A nanobody and its mutants against a bacterial tetratricopeptide repeat protein

Let me begin with the starting design, a nanobody of 119 residues that sat with all three CDR loops against a mostly helical surface of its target, a bacterial tetratricopeptide repeat protein. Every structure and outcome I describe was computed, not measured.

The target sequence: MLEDSTARQPLSNKEKRDLDVEIGFLEGLTKRDPQYVEALQLLGDNYTKRDRFHDGLTVDEHLSRLLPEDSMVYYNLACSYSLTDRIDESITALIKAVHLGYDDSQWMDTDPDLNNVRTDPRYQRIRRQLEVKFSSH

The starting nanobody: EVQLVESGGGLVQAGGSLRLSCAASGFTVRSSLMGWYRQAPGKQRVVVASIYHRSYTYYANSVKGRFTISRDNAKNTVYLQMNSLKPEDTAVYYCARRSGFPGDDAASWGQGTQVTVSS

Structure prediction before any mutation:
């Protein structure tokens, strides 16, 4: 069985309700403290799980300003751009994630959040950069 | 039926390393907030490290720079690489699926694995 599903999983009604409660709480925390990184990370996670992709993108853009050297922040920013069909910005963010040290090519190739960008020819150039890095092992 | 099975604990000399594994079933690790907790004798269970749905990480101050949480989504498994171990790291280590609230307890727990660090 392939474990590399490219389809997003649906949420139950209970999961939606629980996420909406968590989102409301985290929105309050991050409004009072816009530099609360853990709360922003959770909020972005929850927005994306709840299919609120534009809200997730707003959080990921803010995180990229707070943590400009964090490879995972740029990877997740690329995912949010892909989910909102902003392919050029997704490619730019993914290049920066790889530059900053993102190296999980297996997940990158199967992450459903990158489905829109994976078909762009520039994606193959990024993959080749990762393969060169892996060939030194 | 959610299951979490820890392994990799044991006895190790101070300064040594261990890698803990947590095999999950009944849910997808990739889409979950996962954490490692530890409980020293006579103490409360406390979070040591977390990895978020989108791979952000958190570490308790006492383990930053020494411990690394990671996961292998293909194997549905979470890891804790523990380096530069100290006697103070002696505890039962638990893998957990966490709630999405900061500071909340886990929603599901494993059985735990003993880590003992001798001087």
């Amino acid at each position: 069985m392939l474990e590399d599903s490219t389809a997003r999983q649906p949420l139950s009604n209970k999961e939606k309700r629980d996420l909406d409660v968590e989102i409301g709480f985290l929105e309050g925390l991050t409004k009072r403290d816009p530099q609360y990184v853990e709360a922003l990370q959770l909020l972005g996670d929850n927005y994306t799980k709840r299919d609120r992709f534009h809200d997730g993108l707003t959080v990921d853009e803010h995180l990229s300003r707070l943590l400009p050297e964090d490879s995972m922040v740029y990877y997740n920013l690329a995912c949010s751009y892909s989910l909102t069909d902003r392919i050029d910005e997704s490619i730019t963010a993914l290049i920066k994630a790889v530059h900053l040290g993102y190296d999980d090519s297996q997940w990158m190739d199967t992450d459903p959040d990158l489905n829109n960008v994976r078909t762009d020819p520039r994606y193959q150039r990024i993959r080749r950069q990762l393969e060169v890095k892996f060939s030194s092992h | 039926e959610v299951q979490l099975v820890e392994s990799g604990g044991g006895l190790v000399q101070a300064g040594g390393s261990l890698r803990l594994s947590c095999a999950a079933s009944g849910f997808t690790v990739r889409s979950s907030l996962m954490g490692w907790y530890r409980q020293a004798p006579g103490k409360q269970r406390v979070v040591v490290a977390s990895i978020y749905h989108r791979s952000y990480t958190y570490y308790a101050n006492s383990v930053k720079g020494r411990f690394t949480i990671s996961r292998d989504n293909a194997k549905n498994t979470v890891y804790l690489q523990m380096n530069s171990l100290k006697p103070e790291d002696t505890a039962v280590y638990y893998c957990a699926r966490r709630s999405g609230f900061p500071g909340d307890d886990a929603a599901s727990w494993g059985q735990g694995t003993q880590v003992t660090v001798s001087s």

I number each chain sequentially, without an antibody scheme. In CDR1, R30 rested on the target's W107, and the backbone of S31 hydrogen-bonded to target K49. CDR2 lay across target residues including Q41, D45, M72 and N76. In CDR3, F101 and P102 met a largely hydrophobic target patch around F25, L26, L29 and L42. Each mutant was made from the best design so far, which I call the baseline, and compared with it.

We start with R30D, an edit to the CDR1 arginine that leaned on target W107. Predicted affinity was lower, and the mutant could not be placed reliably. Aspartate may have been too short to cover the tryptophan, or its charge may have been unwelcome there.

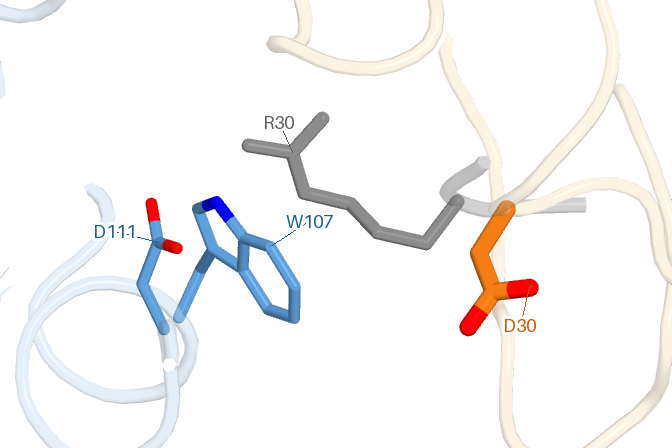
Binder edit R30D near target W107 and D111, with the old side chain gray, the new one orange and target residues blue. These views use one predicted model apiece and draw its polar contacts as dashes; the discussion ignores those that don't recur across predictions.

In CDR2, R54S replaced an arginine that formed salt bridges with target D45 and D60 and lay against T48 and N76. This mutant ranked far lower, with no dependable pose. The likely reason is that serine offered those acidic residues neither reach nor positive charge.

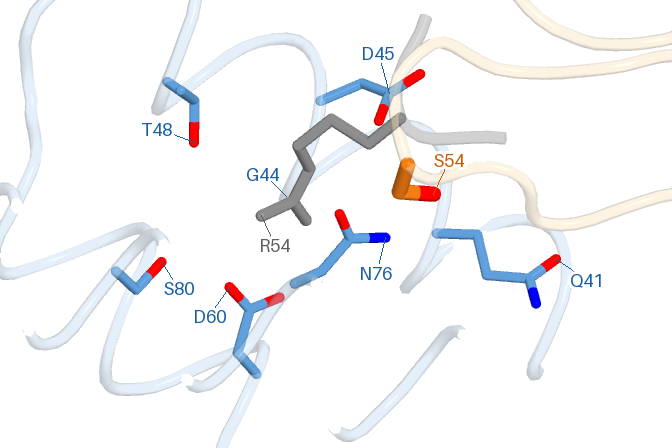
R54S laid onto the baseline pose, among target residues including D45, T48, D60 and N76.

Next, Y58F came together with F101I. The CDR2 tyrosine had no consistent partner, while the CDR3 phenylalanine touched target E22 and F25. The modelled interaction got much stronger, and this became the baseline. F58 only grazed target E38, I101 kept the same neighbours, and binder Y56 gained a hydrogen bond to target N76. Such modest changes hardly explain so large a gain, and I cannot credit either edit alone.

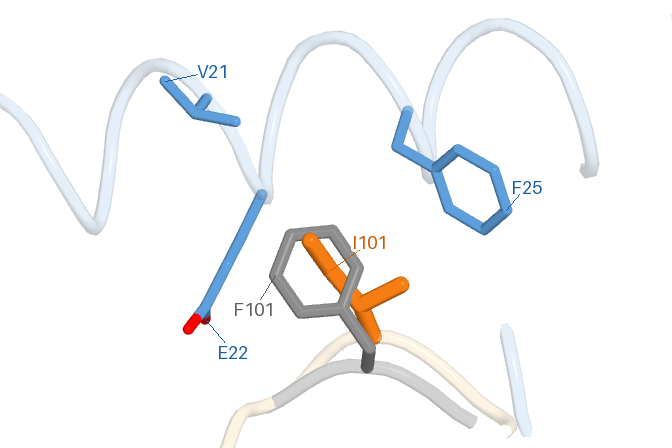
F101I beside target V21, E22 and F25.

Now consider Y56H with S99Y. Binder Y56 lay against target Q41, M72 and V73 and hydrogen-bonded to N76, while S99 just brushed E22. The pair scored below the baseline. Histidine bonded to Q41 and kept M72 but left V73 and N76, and Y99 still hardly reached E22. Hydrogen bonds from binder Y52 to target E38 and from the R54 backbone to N76 also disappeared. I suspect the smaller ring at 56, though the edits were not separated here.

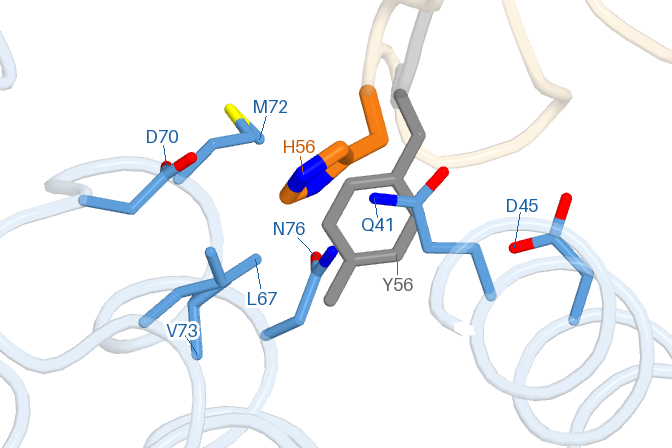
Y56H with target residues including Q41, M72, V73 and N76.

R54Q put glutamine in place of the arginine that bridged target D45 and D60. Predicted affinity was far lower, and no trustworthy pose emerged. Glutamine is fairly long and polar, so hydrogen bonding without a charge was apparently not enough.

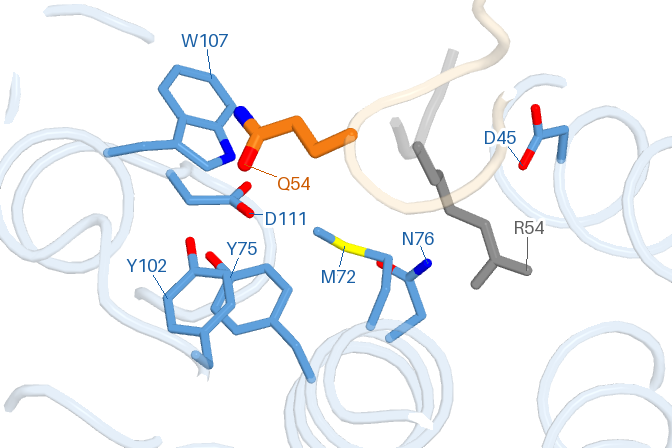
R54Q superimposed on the baseline pose, near target D45, M72, N76 and W107.

Another mutant combined S32Q, at a CDR1 serine with no regular target contact, and R54S, at the arginine paired with target D45 and D60. It scored far below the baseline, and its placement was uncertain. Losing the arginine could account for that, given the earlier R54S result, so we learned little about S32Q.

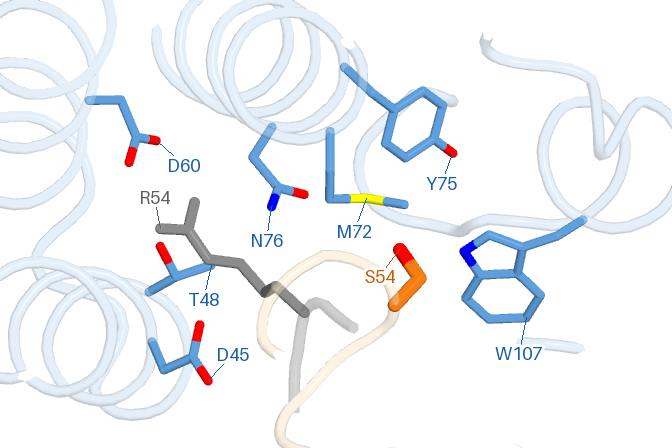
R54S overlaid on the baseline pose, with target D45, T48, D60 and N76 among the residues drawn.

What about S99K, at the CDR3 serine that skimmed target E22? Predicted affinity was higher, and the lysine joined the baseline. It too made only glancing contact with E22. Meanwhile, binder P102 picked up target Y36 and E38, and binder Y52 stopped packing against E38. A positive charge near glutamate may have helped, or the loop may have settled differently, but no salt bridge appeared there.

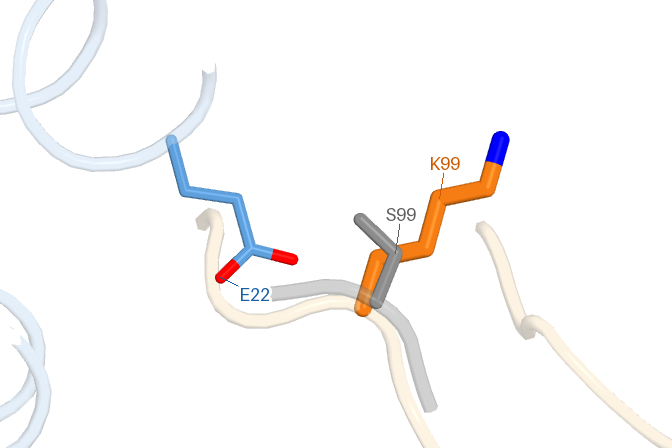
S99K next to target E22.

In this baseline, binder F58 rested against target E38 and Q41, and F58D exchanged that ring for a carboxylate. The modelled interaction became much weaker, leaving no reliable pose to inspect. Presumably the edit both removed packing surface and set one negative charge beside another.

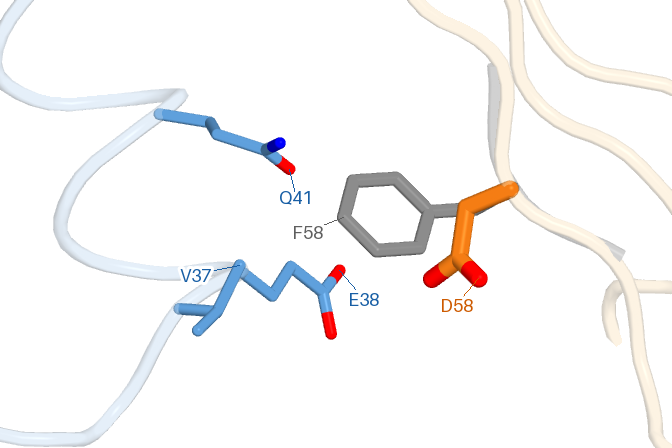
F58D placed on the baseline pose, beside target V37, E38 and Q41.

Y56T changed the tyrosine that spanned target Q41, M72, V73 and N76. The mutant ranked far lower. Threonine made only faint contact with Q41, M72 and N76, although binder R54 gained a hydrogen bond to target T48. A short, branched side chain probably could not fill the ring's space or carry its hydroxyl out to N76.

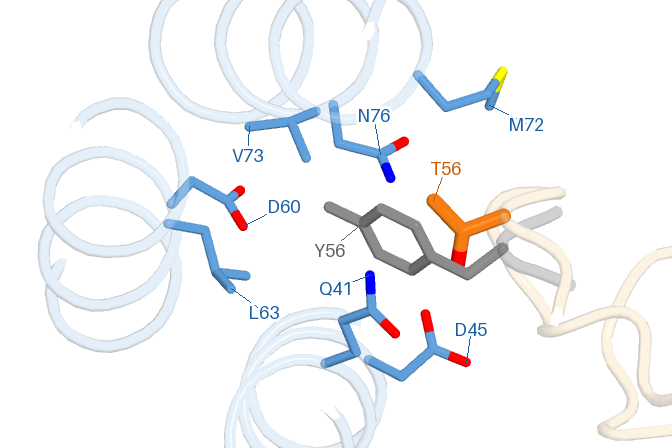
Y56T amid target residues including Q41, M72, V73 and N76.

Back in CDR3, G100Q added a side chain to a glycine whose backbone hydrogen-bonded to target E22. It scored below the baseline. Glutamine lay against E22 and bonded to target N46, but the backbone bond was gone, as was the packing of binder I101 on E22 and of binder Y52 on Q41. My reading is that glycine let the loop approach more closely.

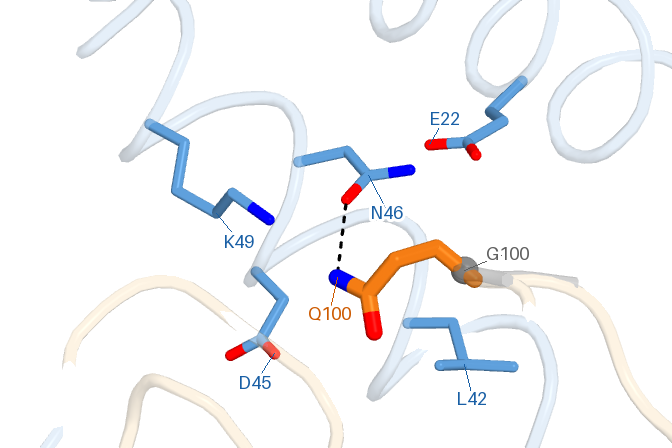
G100Q with target E22, L42, D45, N46 and K49.

Then came S55W, at the CDR2 serine that touched target M72. Here predicted affinity was far lower. The tryptophan met target W107 instead of M72, and neighbouring binder R54 lost touch with target G44 while gaining a hydrogen bond to T48. The bulky ring may have disturbed how this turn was seated.

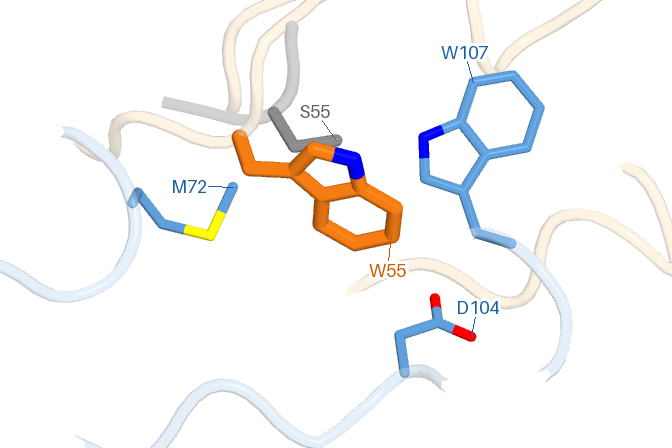
S55W near target M72, D104 and W107.

Y52S replaced a tyrosine that hydrogen-bonded to target E38 and lay across Q41, L42 and D45. The modelled interaction got stronger, and the edit was carried forward. Serine hydrogen-bonded to D45. Elsewhere, binder R54 bonded to target T48, F58 reached target L42, and I101 reached target L26. A smaller residue plausibly let the surrounding side chains settle closer, even though it touched less itself.

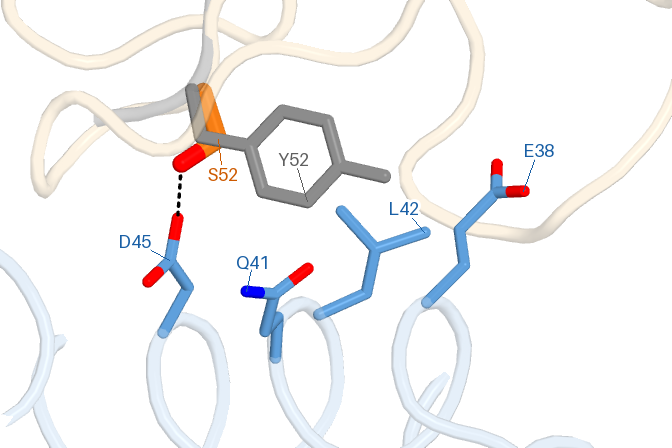
Y52S facing target E38, Q41, L42 and D45.

On that baseline, Y56H was made alone, with the tyrosine still covering target Q41, M72 and V73 and bonding to N76. It ranked lower. Histidine kept Q41, V73 and the N76 bond but lost M72. Binder H53 left target K49 and the G100 backbone lost a bond to target N46, while binder R98 gained a salt bridge to target E38. Since the N76 bond survived, the larger ring itself seemed to matter, which also fits threonine faring worse than histidine.

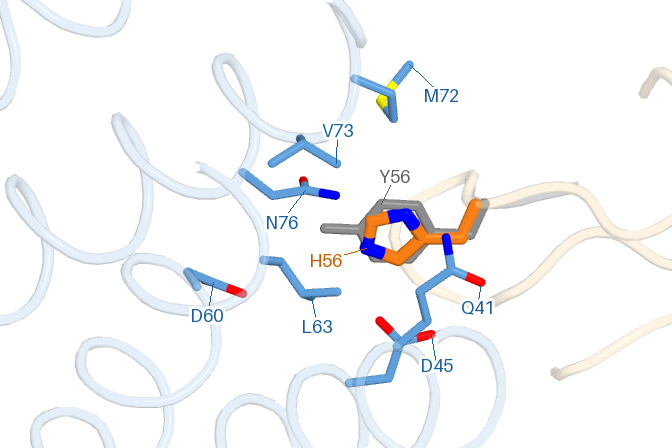
Y56H surrounded by target residues including Q41, L63, M72, V73 and N76.

I101M and P102M put adjacent methionines into CDR3. The isoleucine had touched target E22, F25 and L26, and the proline had nestled among L26, L29, Y36, E38, A39 and L42. The pair scored below the baseline. M101 moved onto L42, with its backbone bonded to E22, and M102 touched only F25. Binder L33 lost L42, and the backbones of H53 and R54 lost their bonds to target D45. Flexible chains may have rearranged a loop that compact residues had held in shape.

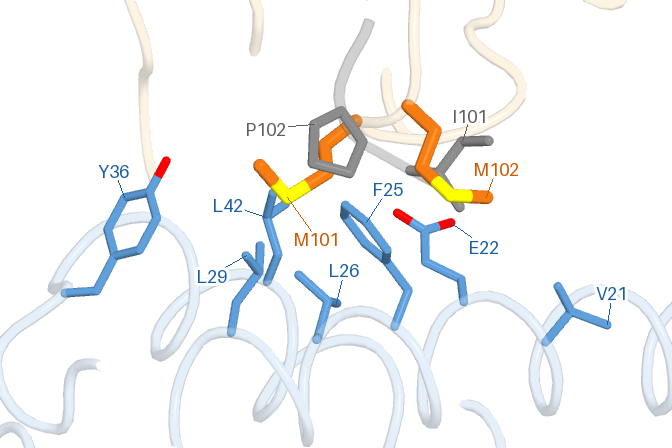
I101M and P102M, with the old binder laid onto the new pose, near target E22, F25, L26, L29 and L42.

Take S52M with R54K. The serine had hydrogen-bonded to target D45, and the arginine had formed salt bridges with D45 and D60. Predicted affinity came out far lower. Methionine lay on Q41, L42 and D45, while lysine kept the bridge to D60 but not to D45. Binder F58 lost target Q41 and L42, and S31 lost its bond to K49, though new polar contacts formed elsewhere. Renewed bulk at 52 and the loss of arginine's broad charged group could each have contributed.

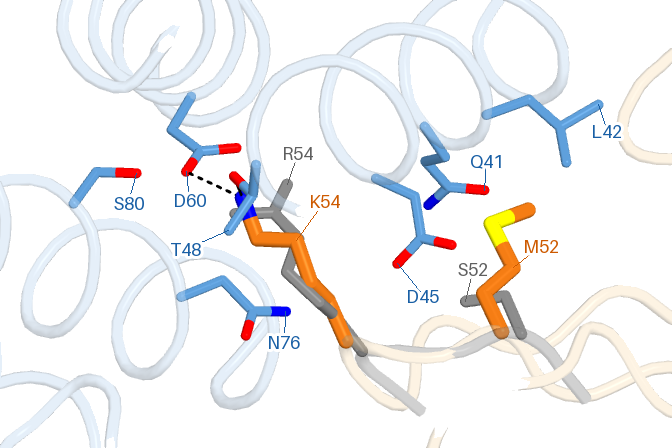
S52M and R54K with target residues including Q41, L42, D45, T48 and D60.

L33I and I101E changed the CDR1 leucine resting on target L42 and the CDR3 isoleucine against E22, F25 and L26. The modelled interaction was much weaker. I33 scarcely reached L42, E101 retained only F25, and binder P102 lost target L26 and Y36. Glutamate probably suited this greasy patch beside E22 poorly, but L33I may share the blame.

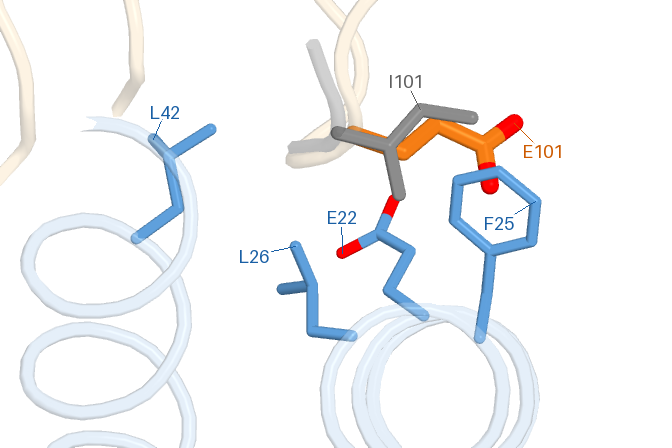
I101E against target E22, F25, L26 and L42.

G100L with P102V replaced the glycine whose backbone bonded to target E22 and N46 and the proline seated among L26, L29, Y36 and their neighbours. This mutant ranked lower, and its pose shifted. Leucine lay on E22, valine on F25, and binder I101 reached target L42. Binder L33 lost L42, and the H53 and R54 backbones let go of target D45. Glycine and proline both have unusual backbone preferences, so a changed loop shape is plausible, though either edit could be responsible.

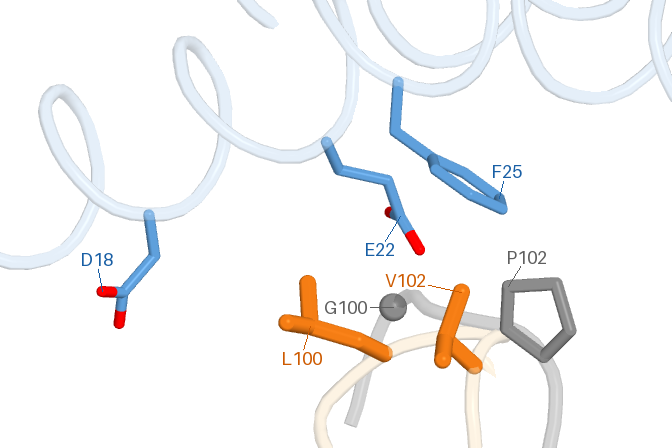
G100L and P102V, with the old binder laid onto the new pose, beside target D18, E22 and F25.

The best design of the series therefore carried Y52S, Y58F, S99K and F101I. It ranked far above the start, and its interface was predicted with confidence.

Its sequence: EVQLVESGGGLVQAGGSLRLSCAASGFTVRSSLMGWYRQAPGKQRVVVASISHRSYTFYANSVKGRFTISRDNAKNTVYLQMNSLKPEDTAVYYCARRKGIPGDDAASWGQGTQVTVSS

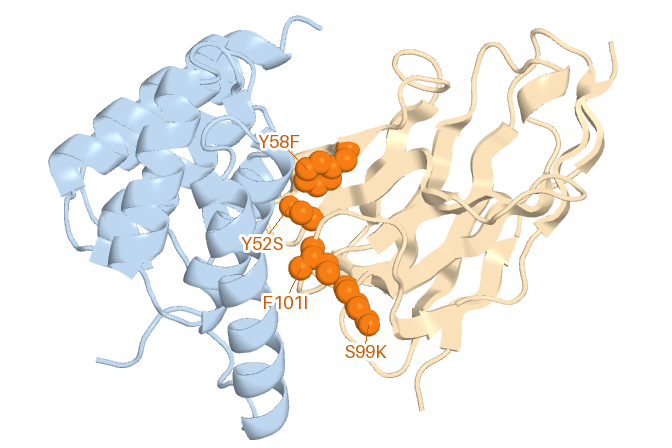
The whole final complex, with the target pale blue, the binder pale orange and the side chains that differ from the start as orange spheres.

So what did this target want from a binder? In CDR2, the predictions favored arginine at 54, engaging target D45 and D60, and tyrosine at 56, covering M72 and V73 and bonding to N76. Around them, they favored small serines at 52 and 55, and an uncharged ring at 58 against target E38, Q41 and L42. In CDR3, they favored lysine at 99 and glycine at 100 near target E22, followed by compact, nonpolar isoleucine and proline on the hydrophobic patch, although the evidence at 101 and 102 came only from paired edits. In CDR1, they preferred arginine to aspartate at 30, beside target W107.

By the same predictions, I would avoid acidic side chains at binder positions 30, 58 and probably 101, bulk at 52, 55 or 100, and shorter replacements at 54 or 56.